# Substitutions in a nanobody against a lipoyl-binding domain

An aspartate on one of the target's strands marks this binding site, offering its carboxylate beside methionine, isoleucine, lysine and arginine side chains. The target is a lipoyl-binding domain-containing protein from unclassified Ignavibacteria, possibly just one domain of it, and the binder is a 120-residue nanobody. All structures and binding outcomes here are computed, with no affinity measurements behind them.

Target sequence: MDELKGKIILDDTVYETNLTKKFALRQTYKPETGKEVRAFIPGVIRDVAVTTGSHVKKGDMLLILEAMKMKNRIFSPIDGKVLSVFPQVGDKVAKNQLLVEFE

Starting nanobody: QVQLQESGGGLVQPGGSLRLSCAASGSISSVYAMGWYRQTPGNQRELVATIYSTGNIKYADSLKGRFTISRENAENTVYLQMNSLKPEDTAIYYCKYGEFISEYILISYWGQGTQVTVSS

Here is the predicted structure of the unmutated complex.
């Protein structure tokens, strides 16, 4: 186990995300394809490591989302080609806000 | 601890070319990204180019096709090829090196900077 400081995020993203996704699903239909990457917590975008047209593999780092002074790497859930990257460095993002969309 | 050595700056005429290099040495751990920023007096440092450990590359939009970043992994060295230089490219160019020292802690290092001057 890597040395951890602050919040430990193992299965926590699944549980907090499930609550938020349940609330969001009551409001609108959202694709369940894995072709979208959304913020699992509110925070500030500190780096964006991909651009439109980037080819990524599952597990490649896409962005850094800083919350509570922890720099969380957000990884690609799939192999794919990036269609859109919505935030810019410095943007504040809300939980469940769309960050990256794949082709 | 990481030390960065930049070189390759200097005076060049408009339309000319320069190649900057930045070598990282010391206690190298999990490299996240290396890249170049530039700064003019009275302004904040702005991104020029970054190459990530994944191989992805990001350029500032304003530099479209004139600058190329590349990396020599065996030497922990990045290069910035600057072509078709304009007076607006005059700046101090800084190497930036980033690494994660743990799962959530990113440390960045900056070089001392190298002056690029484009004038006729």
């Amino acid at each position: 186990m890597d040395e951890l400081k602050g919040k430990i995020i193992l299965d926590d993203t699944v549980y907090e995300t499930n609550l938020t996704k349940k609330f969001a699903l009551r409001q609108t239909y959202k694709p369940e394809t894995g072709k979208e990457v959304r913020a699992f917590i509110p925070g500030v975008i500190r780096d964006v490591a991909v651009t439109t047209g980037s080819h990524v593999k599952k597990g490649d780092m896409l962005l850094i989302l800083e919350a509570m002074k922890m720099k969380n790497r957000i990884f690609s859930p799939i192999d794919g080609k990036v269609l859109s990257v919505f935030p810019q460095v410095g943007d504040k993002v809300a939980k469940n806000q769309l960050l990256v969309e794949f082709e | 601890q990481v030390q960065l050595q930049e070189s390759g700056g200097g005076l060049v005429q408009p339309g000319g070319s320069l190649r900057l290099s930045c070598a990282a040495s010391g206690s190298i751990s999990s490299v996240y990204a290396m890249g170049w920023y530039r700064q003019t007096p009275g302004n904040q440092r702005e991104l020029v180019a970054t190459i990530y450990s994944t191989g992805n590359i990001k350029y500032a939009d304003s530099l479209k096709g004139r600058f190329t970043i590349s990396r020599e992994n065996a030497e922990n060295t990045v290069y910035l090829q600057m072509n078709s230089l304009k007076p607006e490219d005059t700046a101090i160019y800084y190497c930036k090196y980033g690494e994660f020292i743990s799962e959530y802690i990113l440390i960045s290092y900056w070089g001392q900077g190298t002056q690029v001057t484009v004038s006729s």

Numbering runs sequentially along each chain and follows no antibody scheme. Initially, the binder's Tyr32 (CDR1), Tyr52 and Lys58 (both CDR2) surround that aspartate, the target's Asp47, while CDR3 lies against the target's Ile64 and the strand from Met70 to Arg73. Each design is built on and compared with the best so far, called the reference.

## Design 1: position 100

Benchmarked against the reference, the phenylalanine 100 to histidine variant ranks lower for predicted binding. In CDR3, Phe100 rests on the target's Ile64 and Arg73, whereas the histidine variant has no reliable pose. A smaller, more polar ring probably covers this partly hydrophobic patch less well.

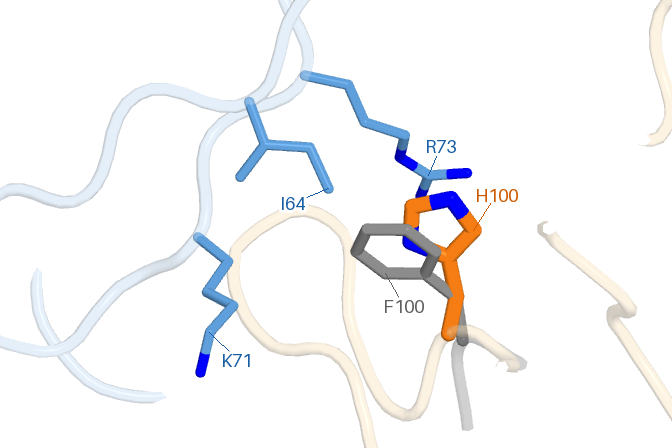
Phenylalanine 100 (old side chain, gray) to histidine (new, orange), overlaid on the reference pose with target Ile64, Lys71 and Arg73 (blue). Throughout, dashed lines are the polar contacts of just the one model drawn; the discussion ignores those that don't recur across predictions.

## Design 2: positions 56 and 98

With asparagine 56 to leucine and glycine 98 to asparagine, predicted binding strength seems lower than for the reference. Asn56 in CDR2 only grazes the target around Ala49 and His55, and Gly98 in CDR3 makes no lasting contact. The variant cannot be placed with confidence, and either substitution could be responsible.

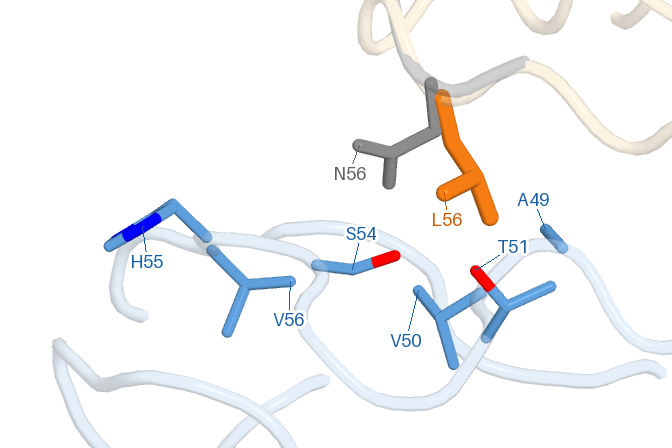
Asparagine 56 to leucine, overlaid on the reference pose near target Ala49, Val50, Ser54 and His55.

## Design 3: positions 100 and 103

Under phenylalanine 100 to aspartate and glutamate 103 to lysine, the interface is predicted to weaken. No dependable pose remains. Aspartate removes the ring that covers the target's Ile64. The binder's Glu103 hydrogen-bonds through its backbone to the target's Arg73, and lysine there might repel the arginine, though the effects cannot be separated.

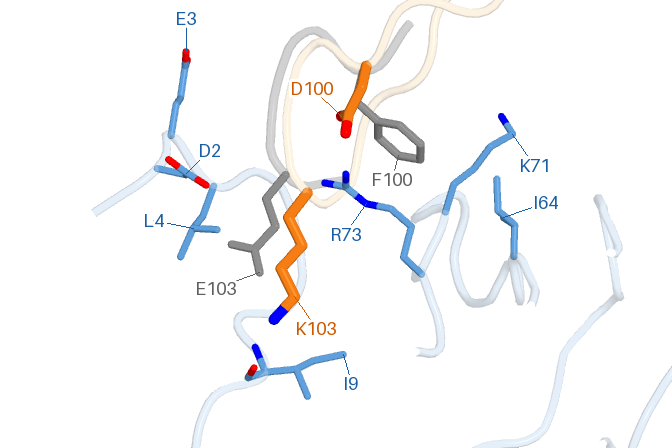
Phenylalanine 100 to aspartate and glutamate 103 to lysine, overlaid on the reference pose near target Ile64, Lys71 and Arg73.

## Design 4: position 98

Glycine 98 to asparagine, now alone: a worse binder in prediction. The pose becomes uncertain even though Gly98 has no steady target contact. CDR3 may need glycine's small size or backbone freedom at its base. This substitution could also account for design 2, leaving Leu56 unjudged.

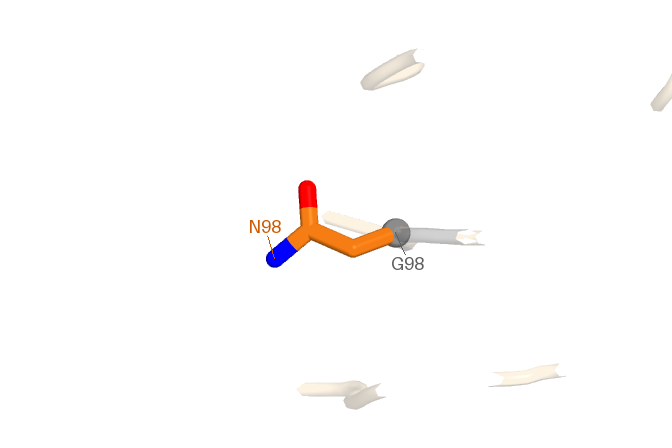
Glycine 98 to asparagine, overlaid on the reference pose, with no target residue close enough to draw.

## Design 5: positions 99 and 107

Set against the reference, the variant with glutamate 99 to valine and isoleucine 107 to valine ranks far higher for predicted binding. Neither CDR3 position steadily touches the target before or after, and the binder's Lys58 even loses its salt bridge to the target's Asp47, so contacts do not explain the gain. Valine favors extended backbone, and the pair may help CDR3 hold its shape. Both substitutions enter the reference.

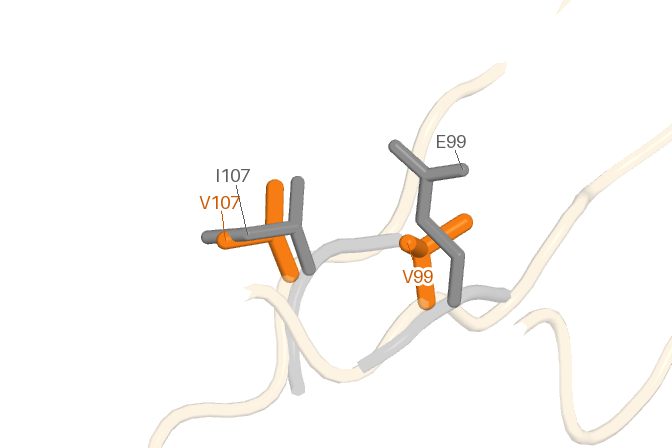
Glutamate 99 to valine and isoleucine 107 to valine, with no target residue close enough to draw.

## Design 6: position 104

For tyrosine 104 to tryptophan, computed binding strength seems lower than for the reference. Both CDR3 residues lie against the target's Met70 and Asn72 and share a backbone-to-backbone hydrogen bond with its Lys71. The larger ring adds no contact, and the unchanged pattern leaves the decline unexplained.

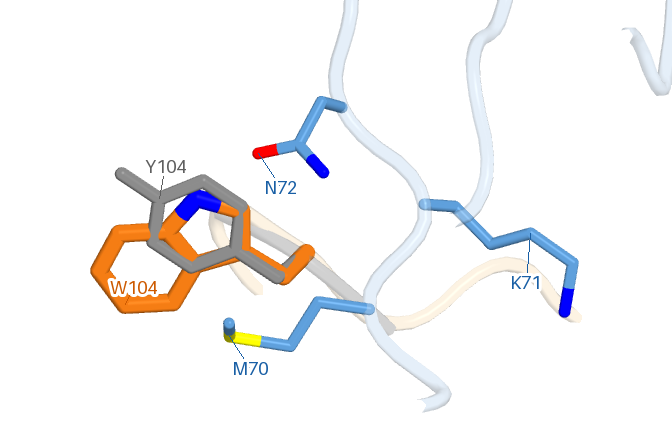
Tyrosine 104 to tryptophan beside target Met70, Lys71 and Asn72.

## Design 7: positions 54 and 58

Under threonine 54 to lysine and lysine 58 to leucine, the modelled interface becomes much weaker. In the reference's CDR2, Thr54 sits against the target's Asp60, while Lys58 hydrogen-bonds to the target's Val48 backbone and touches its Thr51. The variant has no trustworthy pose. Leucine's side chain cannot donate that bond, and lysine may be too long for position 54.

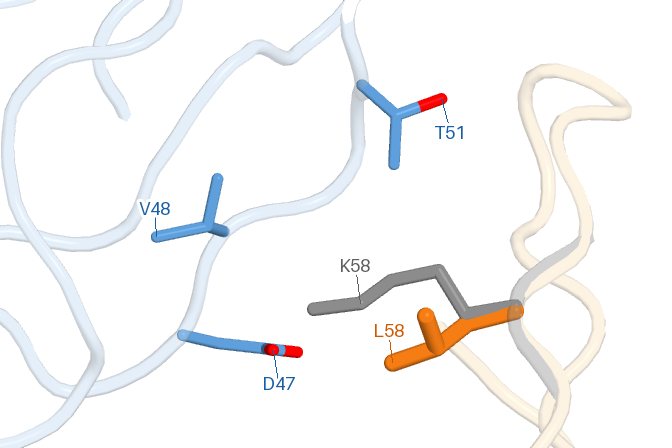
Lysine 58 to leucine, overlaid on the reference pose near target Asp47, Val48 and Thr51.

## Design 8: position 106

Leucine 106 to glutamate: a better predicted binder. Where Leu106 in CDR3 simply leans on the target's Lys71, glutamate forms a salt bridge with it, a plausible source of the gain. The target's Asp47 also regains its salt bridge with the binder's Lys58, while losing its hydrogen bond and packing with Tyr32. Glu106 is carried forward.

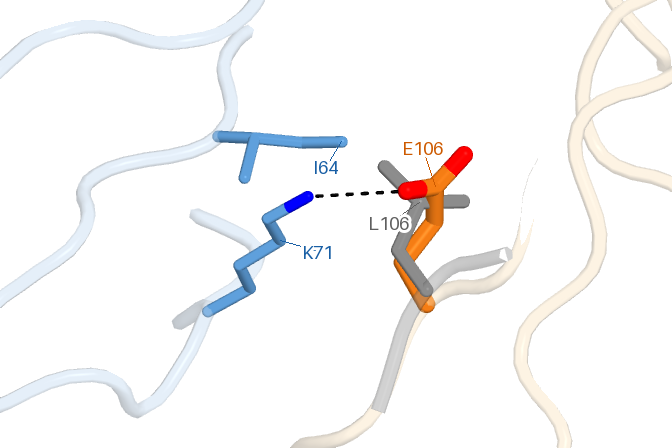
Leucine 106 to glutamate beside target Ile64 and Lys71.

## Design 9: positions 54 and 100

Benchmarked against the reference, the variant with threonine 54 to lysine and phenylalanine 100 to tyrosine ranks far lower for predicted binding. Its placement is uncertain. The binder's Phe100 now contacts the target's Ile64, Lys71 and Arg73, where an added hydroxyl may fit poorly. Lys54 replaces the threonine against the target's Asp60, as in design 7, and is equally suspect.

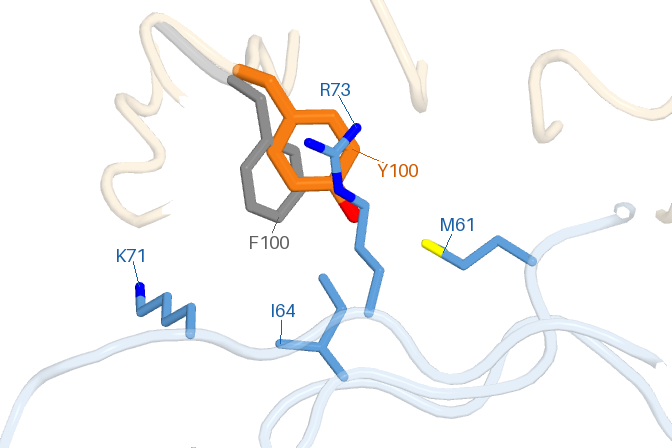
Phenylalanine 100 to tyrosine, overlaid on the reference pose near target Met61, Ile64, Lys71 and Arg73.

## Design 10: positions 30 and 102

With serine 30 to glycine and serine 102 to asparagine, expected binding strength falls below the reference's. Position 30 in CDR1 has no persistent contact with either residue, and position 102 in CDR3 only brushes the target's Arg73 before and after. The contacts offer no explanation.

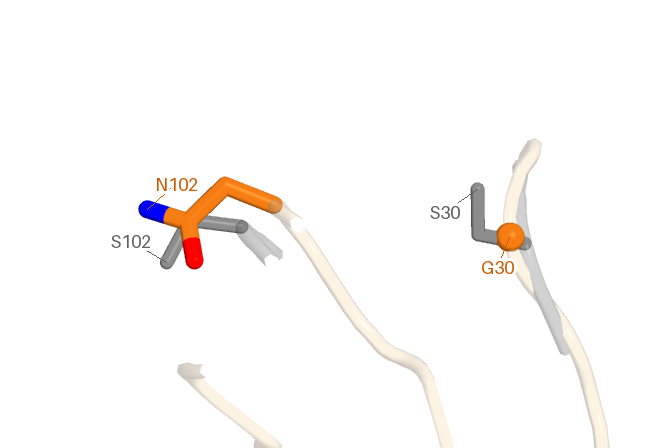
Serine 30 to glycine and serine 102 to asparagine, with no target residue close enough to draw.

## Design 11: positions 32 and 100

Under tyrosine 32 to serine and phenylalanine 100 to serine, the interface is expected to become far weaker. The binder's Tyr32 covers the target's Met61 and Ile64, and Phe100 meets Ile64 too. With both rings gone, no convincing pose emerges, presumably because small polar side chains leave this hydrophobic surface uncovered.

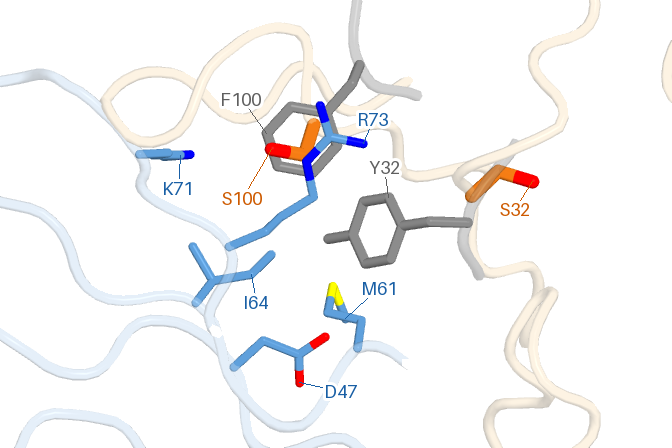
Tyrosine 32 and phenylalanine 100 to serine, overlaid on the reference pose near target Met61, Ile64 and Arg73.

## Design 12: positions 52 and 104

Tyrosine 52 to glutamate with tyrosine 104 to phenylalanine: a much worse predicted binder. The binder's Tyr52 hydrogen-bonds to the target's Asp47 and Val48 backbone and packs against Asp47, Ala49 and Met61. Glutamate would face a like charge there, while Phe104 keeps a ring for the target's Met70 and Asn72. Glu52 thus looks the likelier reason the pose is lost, though neither substitution is isolated.

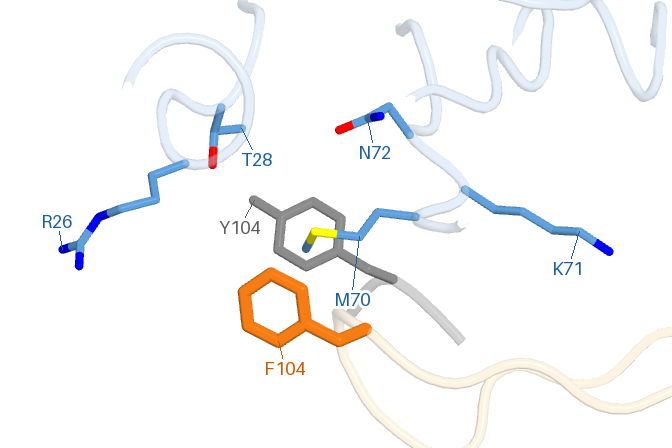
Tyrosine 104 to phenylalanine, overlaid on the reference pose near target Met70, Lys71 and Asn72.

## Design 13: position 52

Compared with the reference, the tyrosine 52 to phenylalanine variant ranks far lower for predicted binding. Only a hydroxyl is removed, yet the variant finds no reliable pose. The hydrogen bonding to the target's Asp47 and Val48 backbone therefore appears central, and ring packing alone seems insufficient.

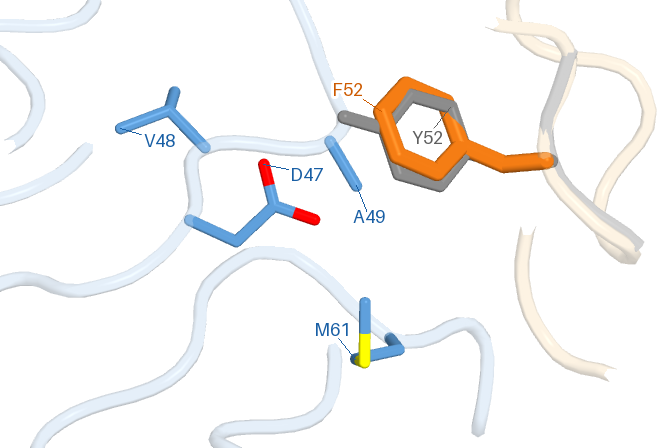
Tyrosine 52 to phenylalanine, overlaid on the reference pose near target Asp47, Val48, Ala49 and Met61.

## Design 14: position 52

For tyrosine 52 to glutamine, predicted binding strength seems far lower than for the reference. Glutamine can donate hydrogen bonds, but it is shorter and more flexible, with no ring for the target's Ala49 and Met61, and the pose is again unresolved. Together with design 13, this suggests the position needs both ring and hydroxyl.

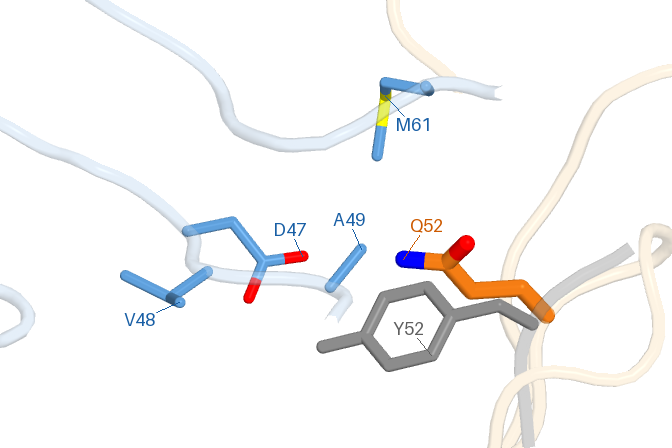
Tyrosine 52 to glutamine, overlaid on the reference pose near target Asp47, Val48, Ala49 and Met61.

## Design 15: position 108

Under serine 108 to aspartate, the predicted interface stays about as strong as before. Neither residue at this CDR3 position holds a target contact. The binder's Tyr32 recovers its hydrogen bond to the target's Asp47 without evident benefit, and the reference keeps Ser108.

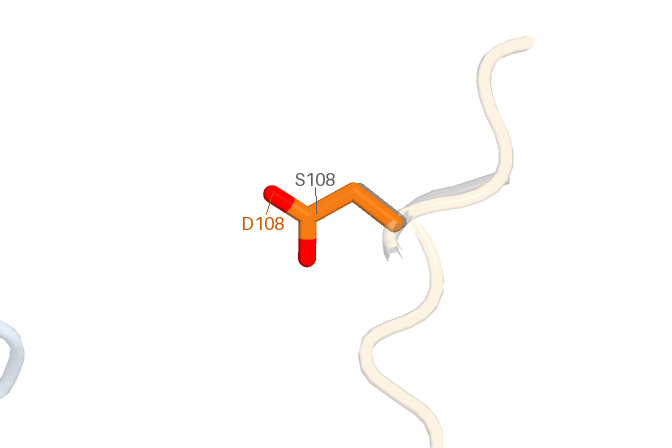
Serine 108 to aspartate, with no target residue close enough to draw.

## Design 16: position 107

Valine 107 to tyrosine: a far worse binder by computation. Neither side chain steadily engages the target, so the cause probably lies within the nanobody. A bulky ring may disturb CDR3 where the branched isoleucine and valine are accommodated.

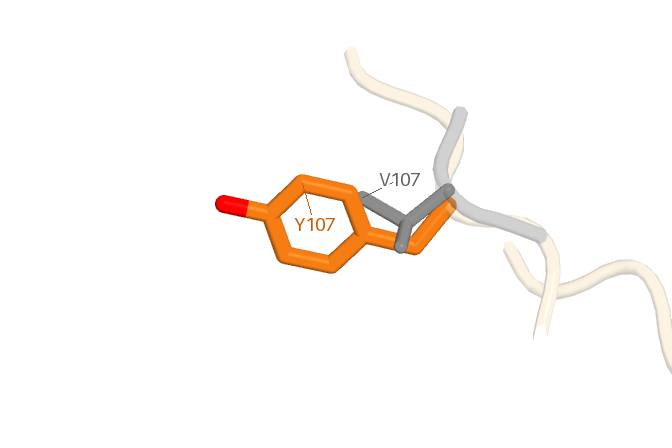
Valine 107 to tyrosine, with no target residue close enough to draw.

## Design 17: positions 29 and 100

Benchmarked against the reference, the variant with serine 29 to leucine and phenylalanine 100 to aspartate ranks far lower for predicted binding. No credible pose results. Ser29 in CDR1 has no steady contact, so suspicion falls on losing Phe100's packing against the target's Ile64, Lys71 and Arg73, although Leu29 may contribute. The nearby positive charges do not appear to rescue an aspartate.

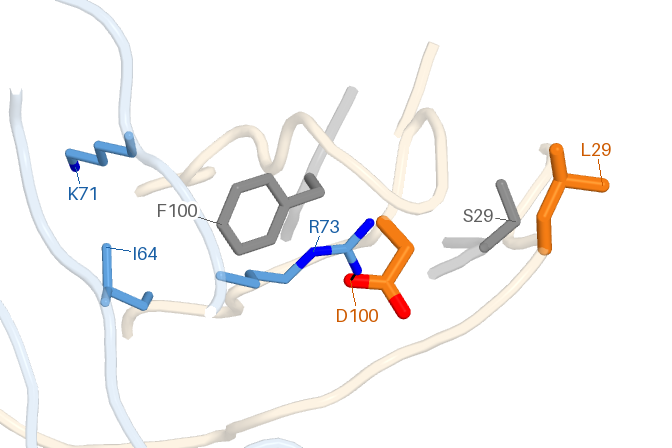
Serine 29 to leucine and phenylalanine 100 to aspartate, with target Ile64, Lys71 and Arg73.

## Design 18: positions 30 and 104

With serine 30 to glycine and tyrosine 104 to lysine, predicted binding strength seems higher than for the reference. The binder's Lys104 keeps the packing against the target's Met70 and Asn72 and the backbone bond with Lys71, and adds a hydrogen bond to Asn72. Gly30 still makes no lasting contact and also appears in the lower-ranked design 10. The new bond is a plausible explanation, but neither substitution is tested alone. Both are kept.

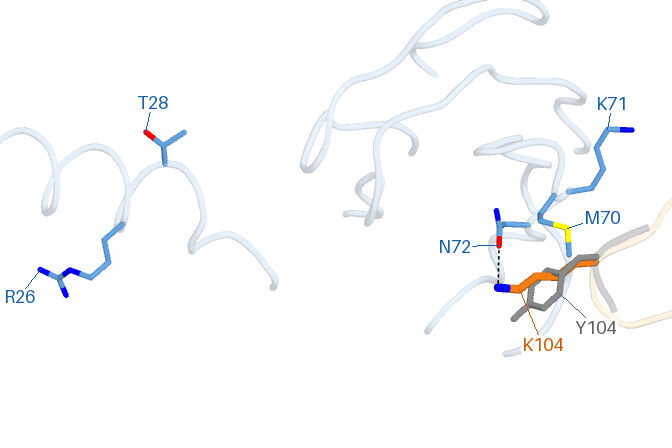
Tyrosine 104 to lysine beside target Met70, Lys71 and Asn72.

## The resulting nanobody

Design 18 is the best overall, with a confidently modelled interface and predicted binding far above the start. It carries Gly30, Val99, Lys104, Glu106 and Val107.

Final nanobody: QVQLQESGGGLVQPGGSLRLSCAASGSISGVYAMGWYRQTPGNQRELVATIYSTGNIKYADSLKGRFTISRENAENTVYLQMNSLKPEDTAIYYCKYGVFISEKIEVSYWGQGTQVTVSS

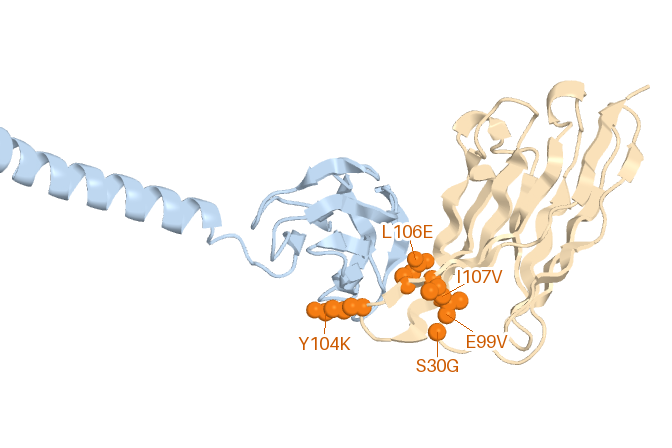
The final complex, with the target pale blue, the binder pale orange and side chains that differ from the start as orange spheres.

## What this target wants from a binder

Around the target's Asp47, the predictions favor hydrogen-bond donors from CDR2: tyrosine at 52, with both ring and hydroxyl, and lysine at 58 for a salt bridge. In the final model, the binder's Thr54 also rests on the target's Asp60, and Asn56 bonds to the Ala49 backbone. Over the target's Met61 and Ile64, the predictions favor keeping the rings of Tyr32 and Phe100.

Along the target's strand from Met70 to Arg73, the favored CDR3 makes backbone hydrogen bonds from positions 103 and 104 and offers glutamate at 106 to the target's Lys71. Lysine at 104, supported only alongside Gly30, supplies both packing and a donor for the target's Asn72. Away from the contacts, the predictions favor glycine at 98 and the valine pair at 99 and 107.

They disfavor phenylalanine or glutamine at 52, asparagine at 98, histidine at 100, tryptophan at 104 and tyrosine at 107. Lysine at 54 and the other replacements of Phe100 also look unpromising, though they appear only in combination.